The target is a lipoprotein from Pseudomonadota.

Target sequence: MKKIALSLGLSLTALTGCSSMPQTDHIKANHSSAVTVEFVGQGNYSVQPQQGTVSLYAVESRMADVPATLIQQKKVQVSQVPFRVELSLPTDHLKLIRPPVRSDAEVTYYVTWESDMKNLSGKDAIVIDYDRKFPRVTLNGNTQQIYLRETK

Starting binder sequence: MLLLRDPDGKTEYVIDFRKMTKKRLRRVYRRFIKGAKYQVVDYLISLFQYFVKENGLPDSALELLEEADAASSVAERKAFLEKVLEVIQ

Predicted complex (target, then binder):
């Protein structure tokens, strides 16, 4: 008696119906209004306190030999690695890209780090580790990891 | 690929170093070394190291790049990169 009713109620056609509308994640995956970036190195360590700029750039994925378009930047204070930065995206940021892109164009996003200090050395002279991974980010709502190293 | 900061201090260029020529390497260096901070100089050293190794250029160029890596100042690093350009002409 109870098992038969639970079996039909457990068919949870409502759950199936509910699951048929999870499309919001699709929209969110490629239209996040912000990106969170964690800059990681080899383990955790302190660096000389420094102010710097984190910048988000975009370019149409198949374009070469064009300047990257600045989408957003943020000044941050850093005293350790890893560190985390959140960048808000301008409304309709794709319209900023030059040369102009179609709304369905494939766009590559990447971030840079630049310290305001001129003469850092050793572990305090952090740079992006291009040998490990190009600093590409995806605007999917998940924290993005970018690899750092000390300057050579 | 590599990102280099333009001398205007605002623009980043995506540099595809996999099909670099000596002529293009010189143009990239001359454009981006102007007013370069430690980060851009570091990235230029990496570009030169890749180029020299990929093209089988002389060990003397690699030795100069090791000296650039060991140098403590941006000015010394630039001087060694200039010497690499002379060696690989």

All structures and binding outcomes described here are computed predictions, not laboratory measurements.

The first step is Leu2Ser, and predicted binding goes down sharply. Leu2, in the binder's first strand, rests against target Tyr130; with serine there, the binder can no longer be placed reliably on the target. A small polar side chain probably cannot replace the nonpolar surface that leucine offers this ring. The starting design is kept.

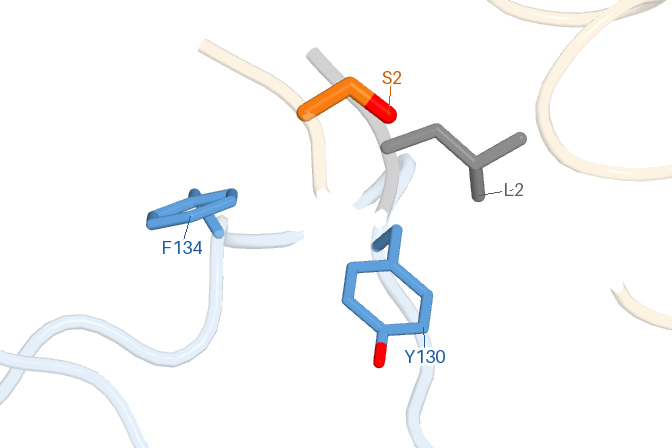
Leu2Ser near target Tyr130 and Phe134, with the old side chain in gray, the new one in orange and target residues in blue. Throughout, dashed lines are the polar contacts of just the one model drawn; the discussion ignores those that don't recur across predictions.

After Tyr43His, the binder is expected to lose affinity relative to the starting design. Tyr43, in the binder's second helix, lies against target Val127 and Tyr130 and hydrogen bonds to the backbone of target Ile128. The variant has no dependable bound structure. The shorter, more polar histidine may fail to preserve those contacts, and the swap is dropped.

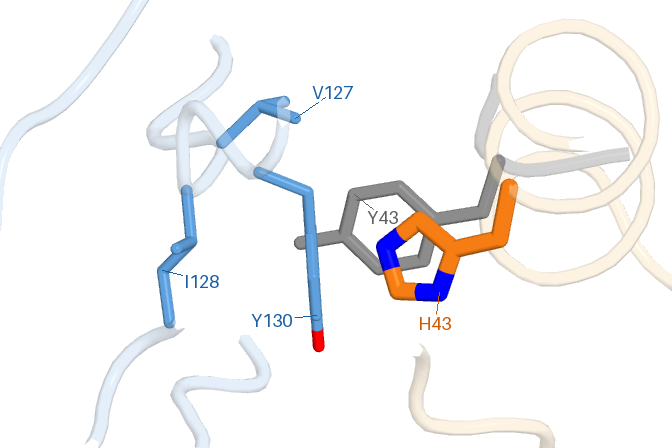
Tyr43His beside target Val127, Ile128 and Tyr130.

For the Arg5Lys variant, predicted affinity rises. Arginine and lysine at this first-strand position both form a salt bridge with target Glu114, so the charge pairing is conserved and the contacts do not explain the gain. This variant becomes the best design so far.

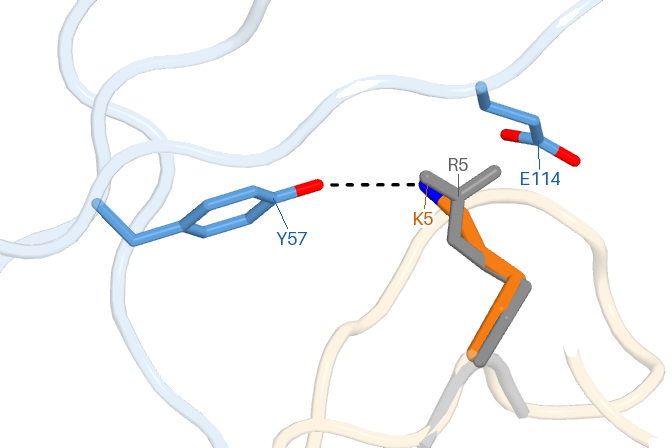
Arg5Lys with target Tyr57 and Glu114.

The next step combines Leu3Phe/Tyr13Trp/Tyr38Asn, and the computed outcome is a large decline in binding. Beforehand, binder Leu3 touches target Tyr110 and Thr112, and its backbone hydrogen bonds to target Tyr130. Binder Tyr13 covers target Val66 and Pro67, while binder Tyr38 lies among target Leu120, Ala125, Val127 and Thr151. Afterward, the binder's placement is uncertain. Crowding by the larger rings or lost packing at position 38 could be responsible, but the effects cannot be separated. None of the swaps is kept.

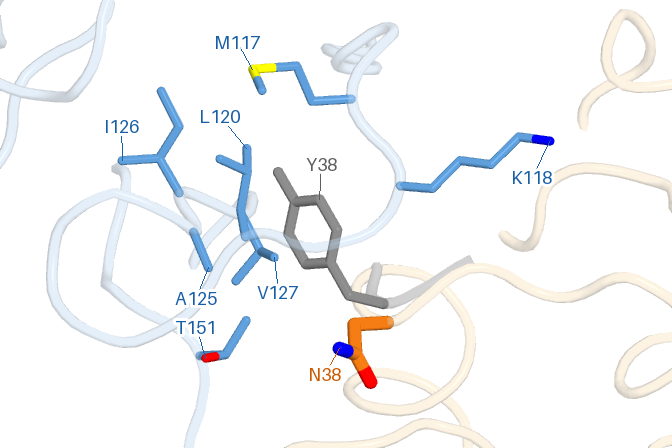
Tyr38Asn overlaid on the earlier pose, near target Leu120, Ala125, Ile126, Val127 and Thr151.

With Glu12Pro/Asp42Glu/Tyr43Ser, modelled binding drops steeply. Glu12, in the binder's second strand, contacts target Tyr57 and shares a backbone hydrogen bond with target Ala68. Binder Asp42 pairs with target Arg149, and binder Tyr43 meets target Val127 and Tyr130. No reliable complex emerges for the variant. Proline lacks an amide hydrogen and may disrupt the strand pairing, while serine removes a ring, but no single swap can be blamed. The set is discarded.

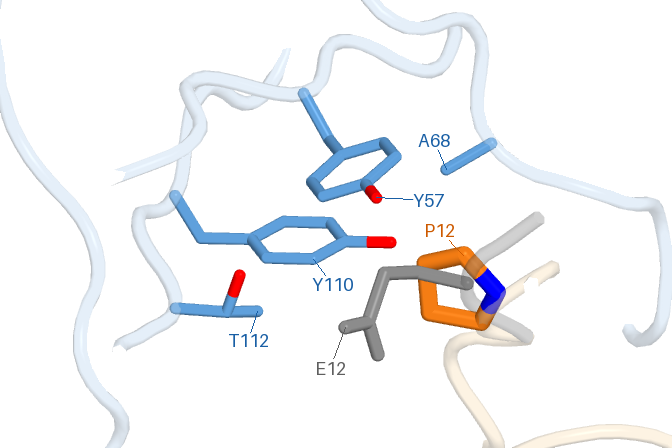
Glu12Pro among target Tyr57, Ala68, Tyr110 and Thr112.

After Asp69Arg, the binder shows a large predicted gain in affinity over the best design so far. Asp69, in the binder's third helix, leans on target Lys152. Arginine instead forms a salt bridge with target Asp131 and lies against target Arg149, despite their like charges. The pose shifts: binder Met1 moves from target Phe134 to Tyr110, binder Val14 moves from target Tyr110 to Ala68, and binder Leu3 reaches target Tyr57. The new charge pair and the repacking plausibly outweigh any repulsion. Arg69 is carried forward alongside Lys5.

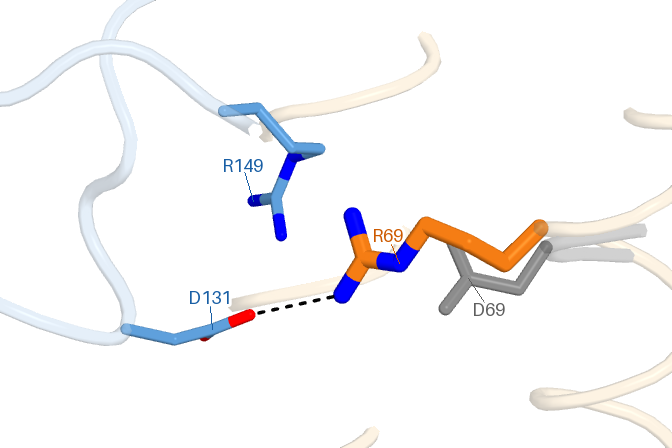
Asp69Arg with target Asp131 and Arg149.

For the Asp42Glu variant, computed affinity stays about level. Either acid at this second-helix position touches target Val127 and forms a salt bridge with target Arg149, although glutamate gives up the packing against that arginine. The site appears to tolerate extra length when the charge is preserved. Asp42 stays.

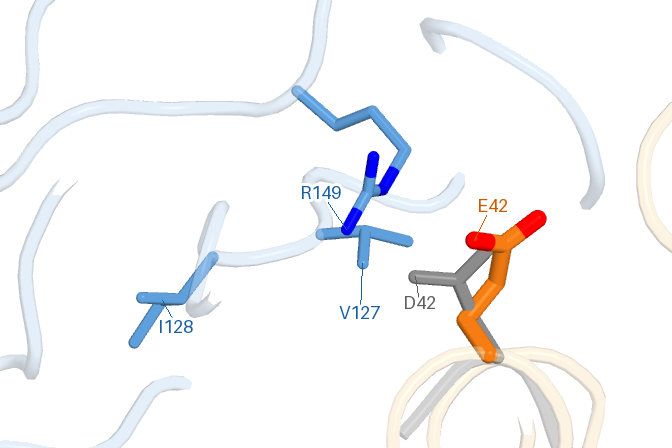
Asp42Glu beside target Val127, Ile128 and Arg149.

The swap Arg69Tyr brings a decline in predicted binding. Tyrosine settles against target Lys152, giving up the salt bridge to target Asp131 and the contact with target Arg149. The pose shifts, separating binder Leu3 from target Tyr57 and binder Val14 from target Ala68. This suggests that arginine's value lies in its charge and reach more than in bulk alone. Arg69 is retained.

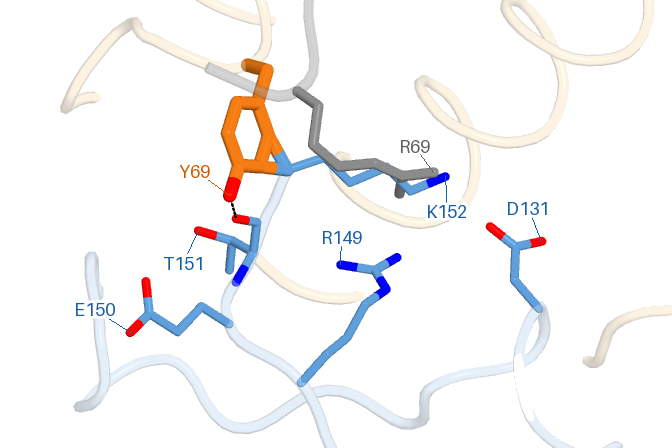
Arg69Tyr near target Asp131, Arg149 and Lys152.

With Leu2Ala/Phe17Glu/Tyr43Trp, binding is predicted to go down. Binder Ala2 loses leucine's contact with target Tyr130 and only grazes target Phe134. Phe17, in a binder loop, rests on Phe134, whereas glutamate finds no lasting partner. Binder Trp43 still meets target Tyr130 but no longer Val127 or Ile128. Thinner nonpolar coverage of this patch is a likely cause, though the share of each swap is unknown. The best design so far is unchanged.

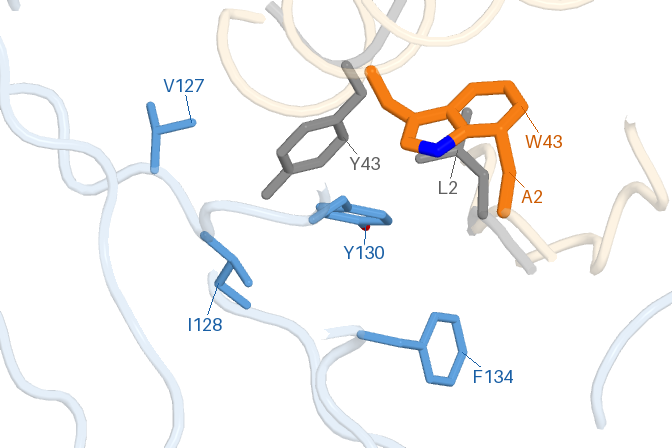
Tyr43Trp and Leu2Ala with target Val127, Ile128, Tyr130 and Phe134.

After Tyr38Gln, the binder shows a modelled loss in affinity. Tyr38, in the binder's second helix, spreads across target loop residues Ser121, Gly122, Ala125 and Val127 and hydrogen bonds to the Gly122 backbone. Glutamine merely brushes target Leu120 and Ala125, and binder Tyr43 also loses touch with target Val127. A broad ring seems to fill this site better than a flexible amide, and Tyr38 remains.

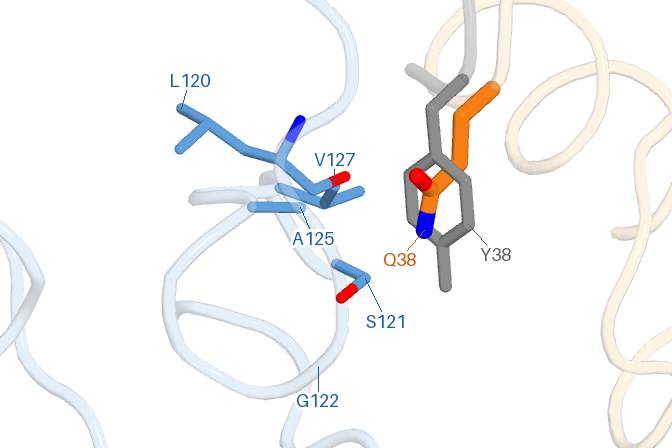
Tyr38Gln among target Leu120, Ser121, Gly122, Ala125 and Val127.

For the Asp16Gly variant, expected affinity is roughly unchanged. Asp16, in a binder loop, sits against target Ala64, while glycine makes only glancing contact with target Ala64 and Asp65. The aspartate side chain apparently contributes little. The swap is not adopted.

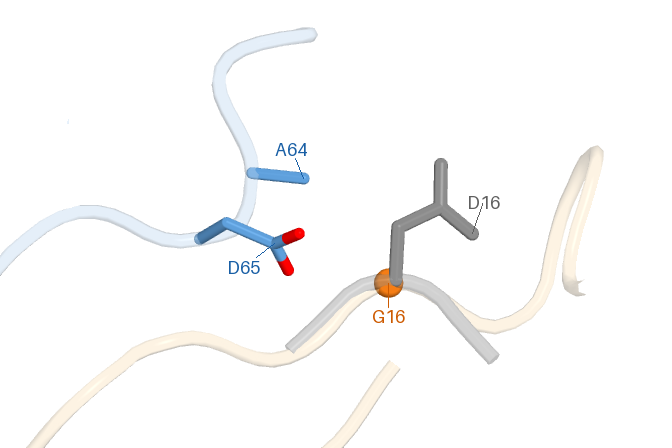
Asp16Gly beside target Ala64 and Asp65.

The next swap is Glu12Asp, and the predicted outcome is a large decline in binding. Aspartate keeps the packing against target Tyr57 and the backbone bond with target Ala68, and even adds a hydrogen bond to Tyr57. Elsewhere, however, binder Leu3 loses its backbone bond to target Tyr130, binder Val14 trades target Ala68 for Tyr110, and binder Phe17 leaves target Phe134. The local contacts do not explain the decline; the shorter side chain may pull neighboring parts of the interface out of alignment. Glu12 is kept.

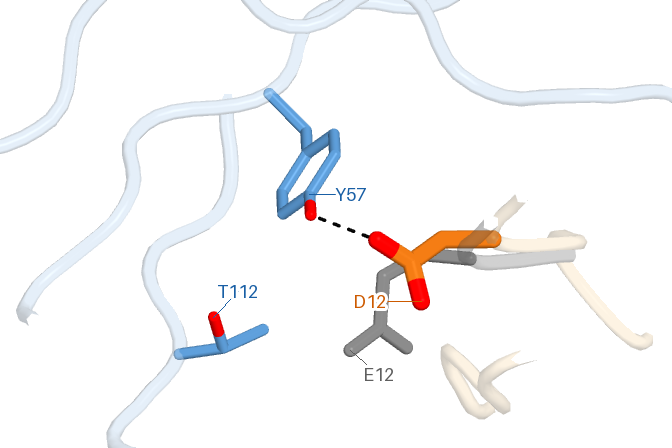
Glu12Asp with target Tyr57 and Thr112.

With Asp42Leu, computed binding falls sharply. Leucine still touches target Val127 but cannot form the salt bridge with target Arg149. Binder Tyr38 also loses its packing against target Gly122 and Val127, and binder Ser46 loses a hydrogen bond to target Asp131. Since glutamate alone is tolerated at position 42, negative charge is probably the feature that matters. Asp42 is retained.

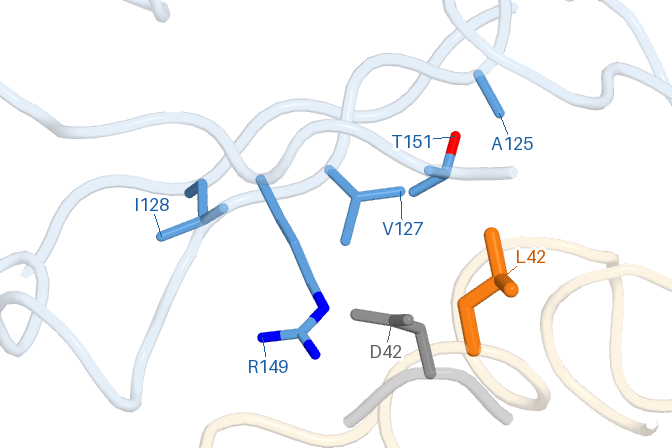
Asp42Leu near target Ala125, Val127, Ile128, Arg149 and Thr151.

After Gln49Arg, the binder is expected to gain affinity over the best design so far. Both side chains, in the binder's second helix, only skim target Asp131. The new contacts arise elsewhere: binder Leu2 and Tyr50 reach target Phe134, and binder Glu12 reaches target Thr112. Attraction between the arginine and Asp131 may help, although no salt bridge is evident at this step. Arg49 is carried forward.

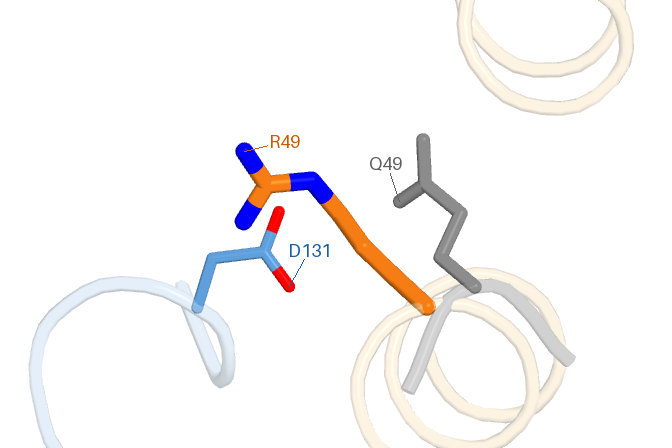
Gln49Arg beside target Asp131.

For the Tyr13Met variant, predicted affinity holds about level. Tyr13, in the binder's second strand, lies over target Asp65, Val66 and Pro67, and methionine keeps the contacts with Val66 and Pro67. A flexible nonpolar chain appears to cover them about as well as the ring does. Tyr13 stays in place.

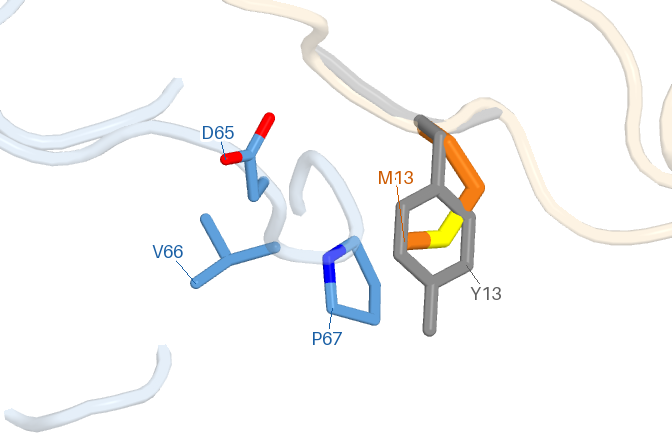
Tyr13Met with target Asp65, Val66 and Pro67.

The binder next receives Leu2Phe/Phe17Pro/Tyr43Glu, and the modelled outcome is an improvement in binding. Binder Phe2 lies against target Tyr130 and Phe134, as leucine does, while binder Pro17 scarcely reaches Phe134. Binder Glu43 keeps contact with Tyr130 but loses target Val127 and Ile128. Elsewhere, binder Leu3 gains target Thr112, binder Gln39 hydrogen bonds to the backbone of target Trp113, and binder Tyr38 parts from target Gly122. Aromatic packing by Phe2 may offset the losses, but no variant isolates it. All three swaps are kept.

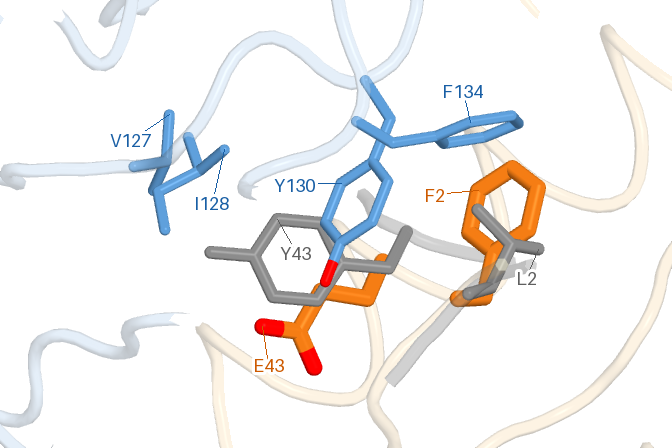
Tyr43Glu and Leu2Phe with target Val127, Ile128, Tyr130 and Phe134.

The best design overall carries Leu2Phe/Arg5Lys/Phe17Pro/Tyr43Glu/Gln49Arg/Asp69Arg. Its predicted binding is far better than that of the starting design, and its interface is modelled with confidence.

Final binder sequence: MFLLKDPDGKTEYVIDPRKMTKKRLRRVYRRFIKGAKYQVVDELISLFRYFVKENGLPDSALELLEEARAASSVAERKAFLEKVLEVIQ

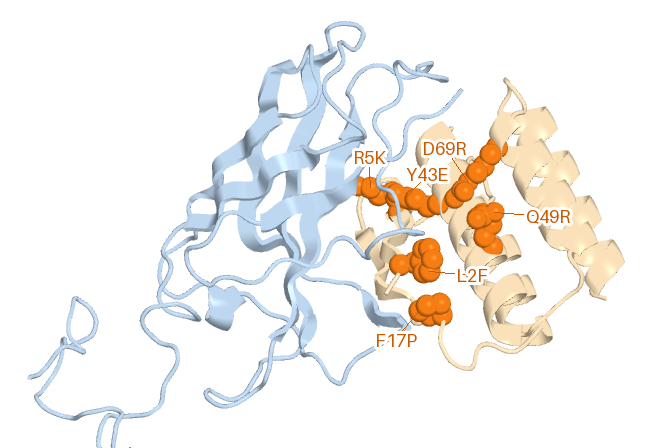
The whole final complex, with the target in pale blue, the binder in pale orange and side chains that differ from the start as orange spheres.

Against this target, the predictions favor a binder that complements the exposed charges. Arg69 pairs with target Asp131, as does Arg49 in the final complex. Lysine is preferred to arginine at binder position 5, opposite target Glu114, and position 42 calls for an acid, either aspartate or glutamate, opposite target Arg149. Binder Arg24 also pairs with target Asp65, though its contribution is untested.

The predictions also favor substantial nonpolar contact: leucine or phenylalanine at binder position 2 against target Tyr130 and Phe134, tyrosine at position 38 against the target loop around Ala125 and Val127, and tyrosine or methionine at position 13 over target Val66 and Pro67. The binder's second strand makes backbone hydrogen bonds with target Asp65, Val66 and Ala68, with glutamate favored at position 12.

The changes to avoid, on these predictions, are a small side chain at binder position 2, aspartate and possibly proline at 12, an amide in place of the ring at 38, leucine in place of the acid at 42, and aspartate or tyrosine at 69. Position 16 tolerates glycine. Positions 17 and 43 are less settled: histidine alone at 43 is unfavorable, yet the best design does without a ring at either position, so their needs may depend on the swaps that accompany them.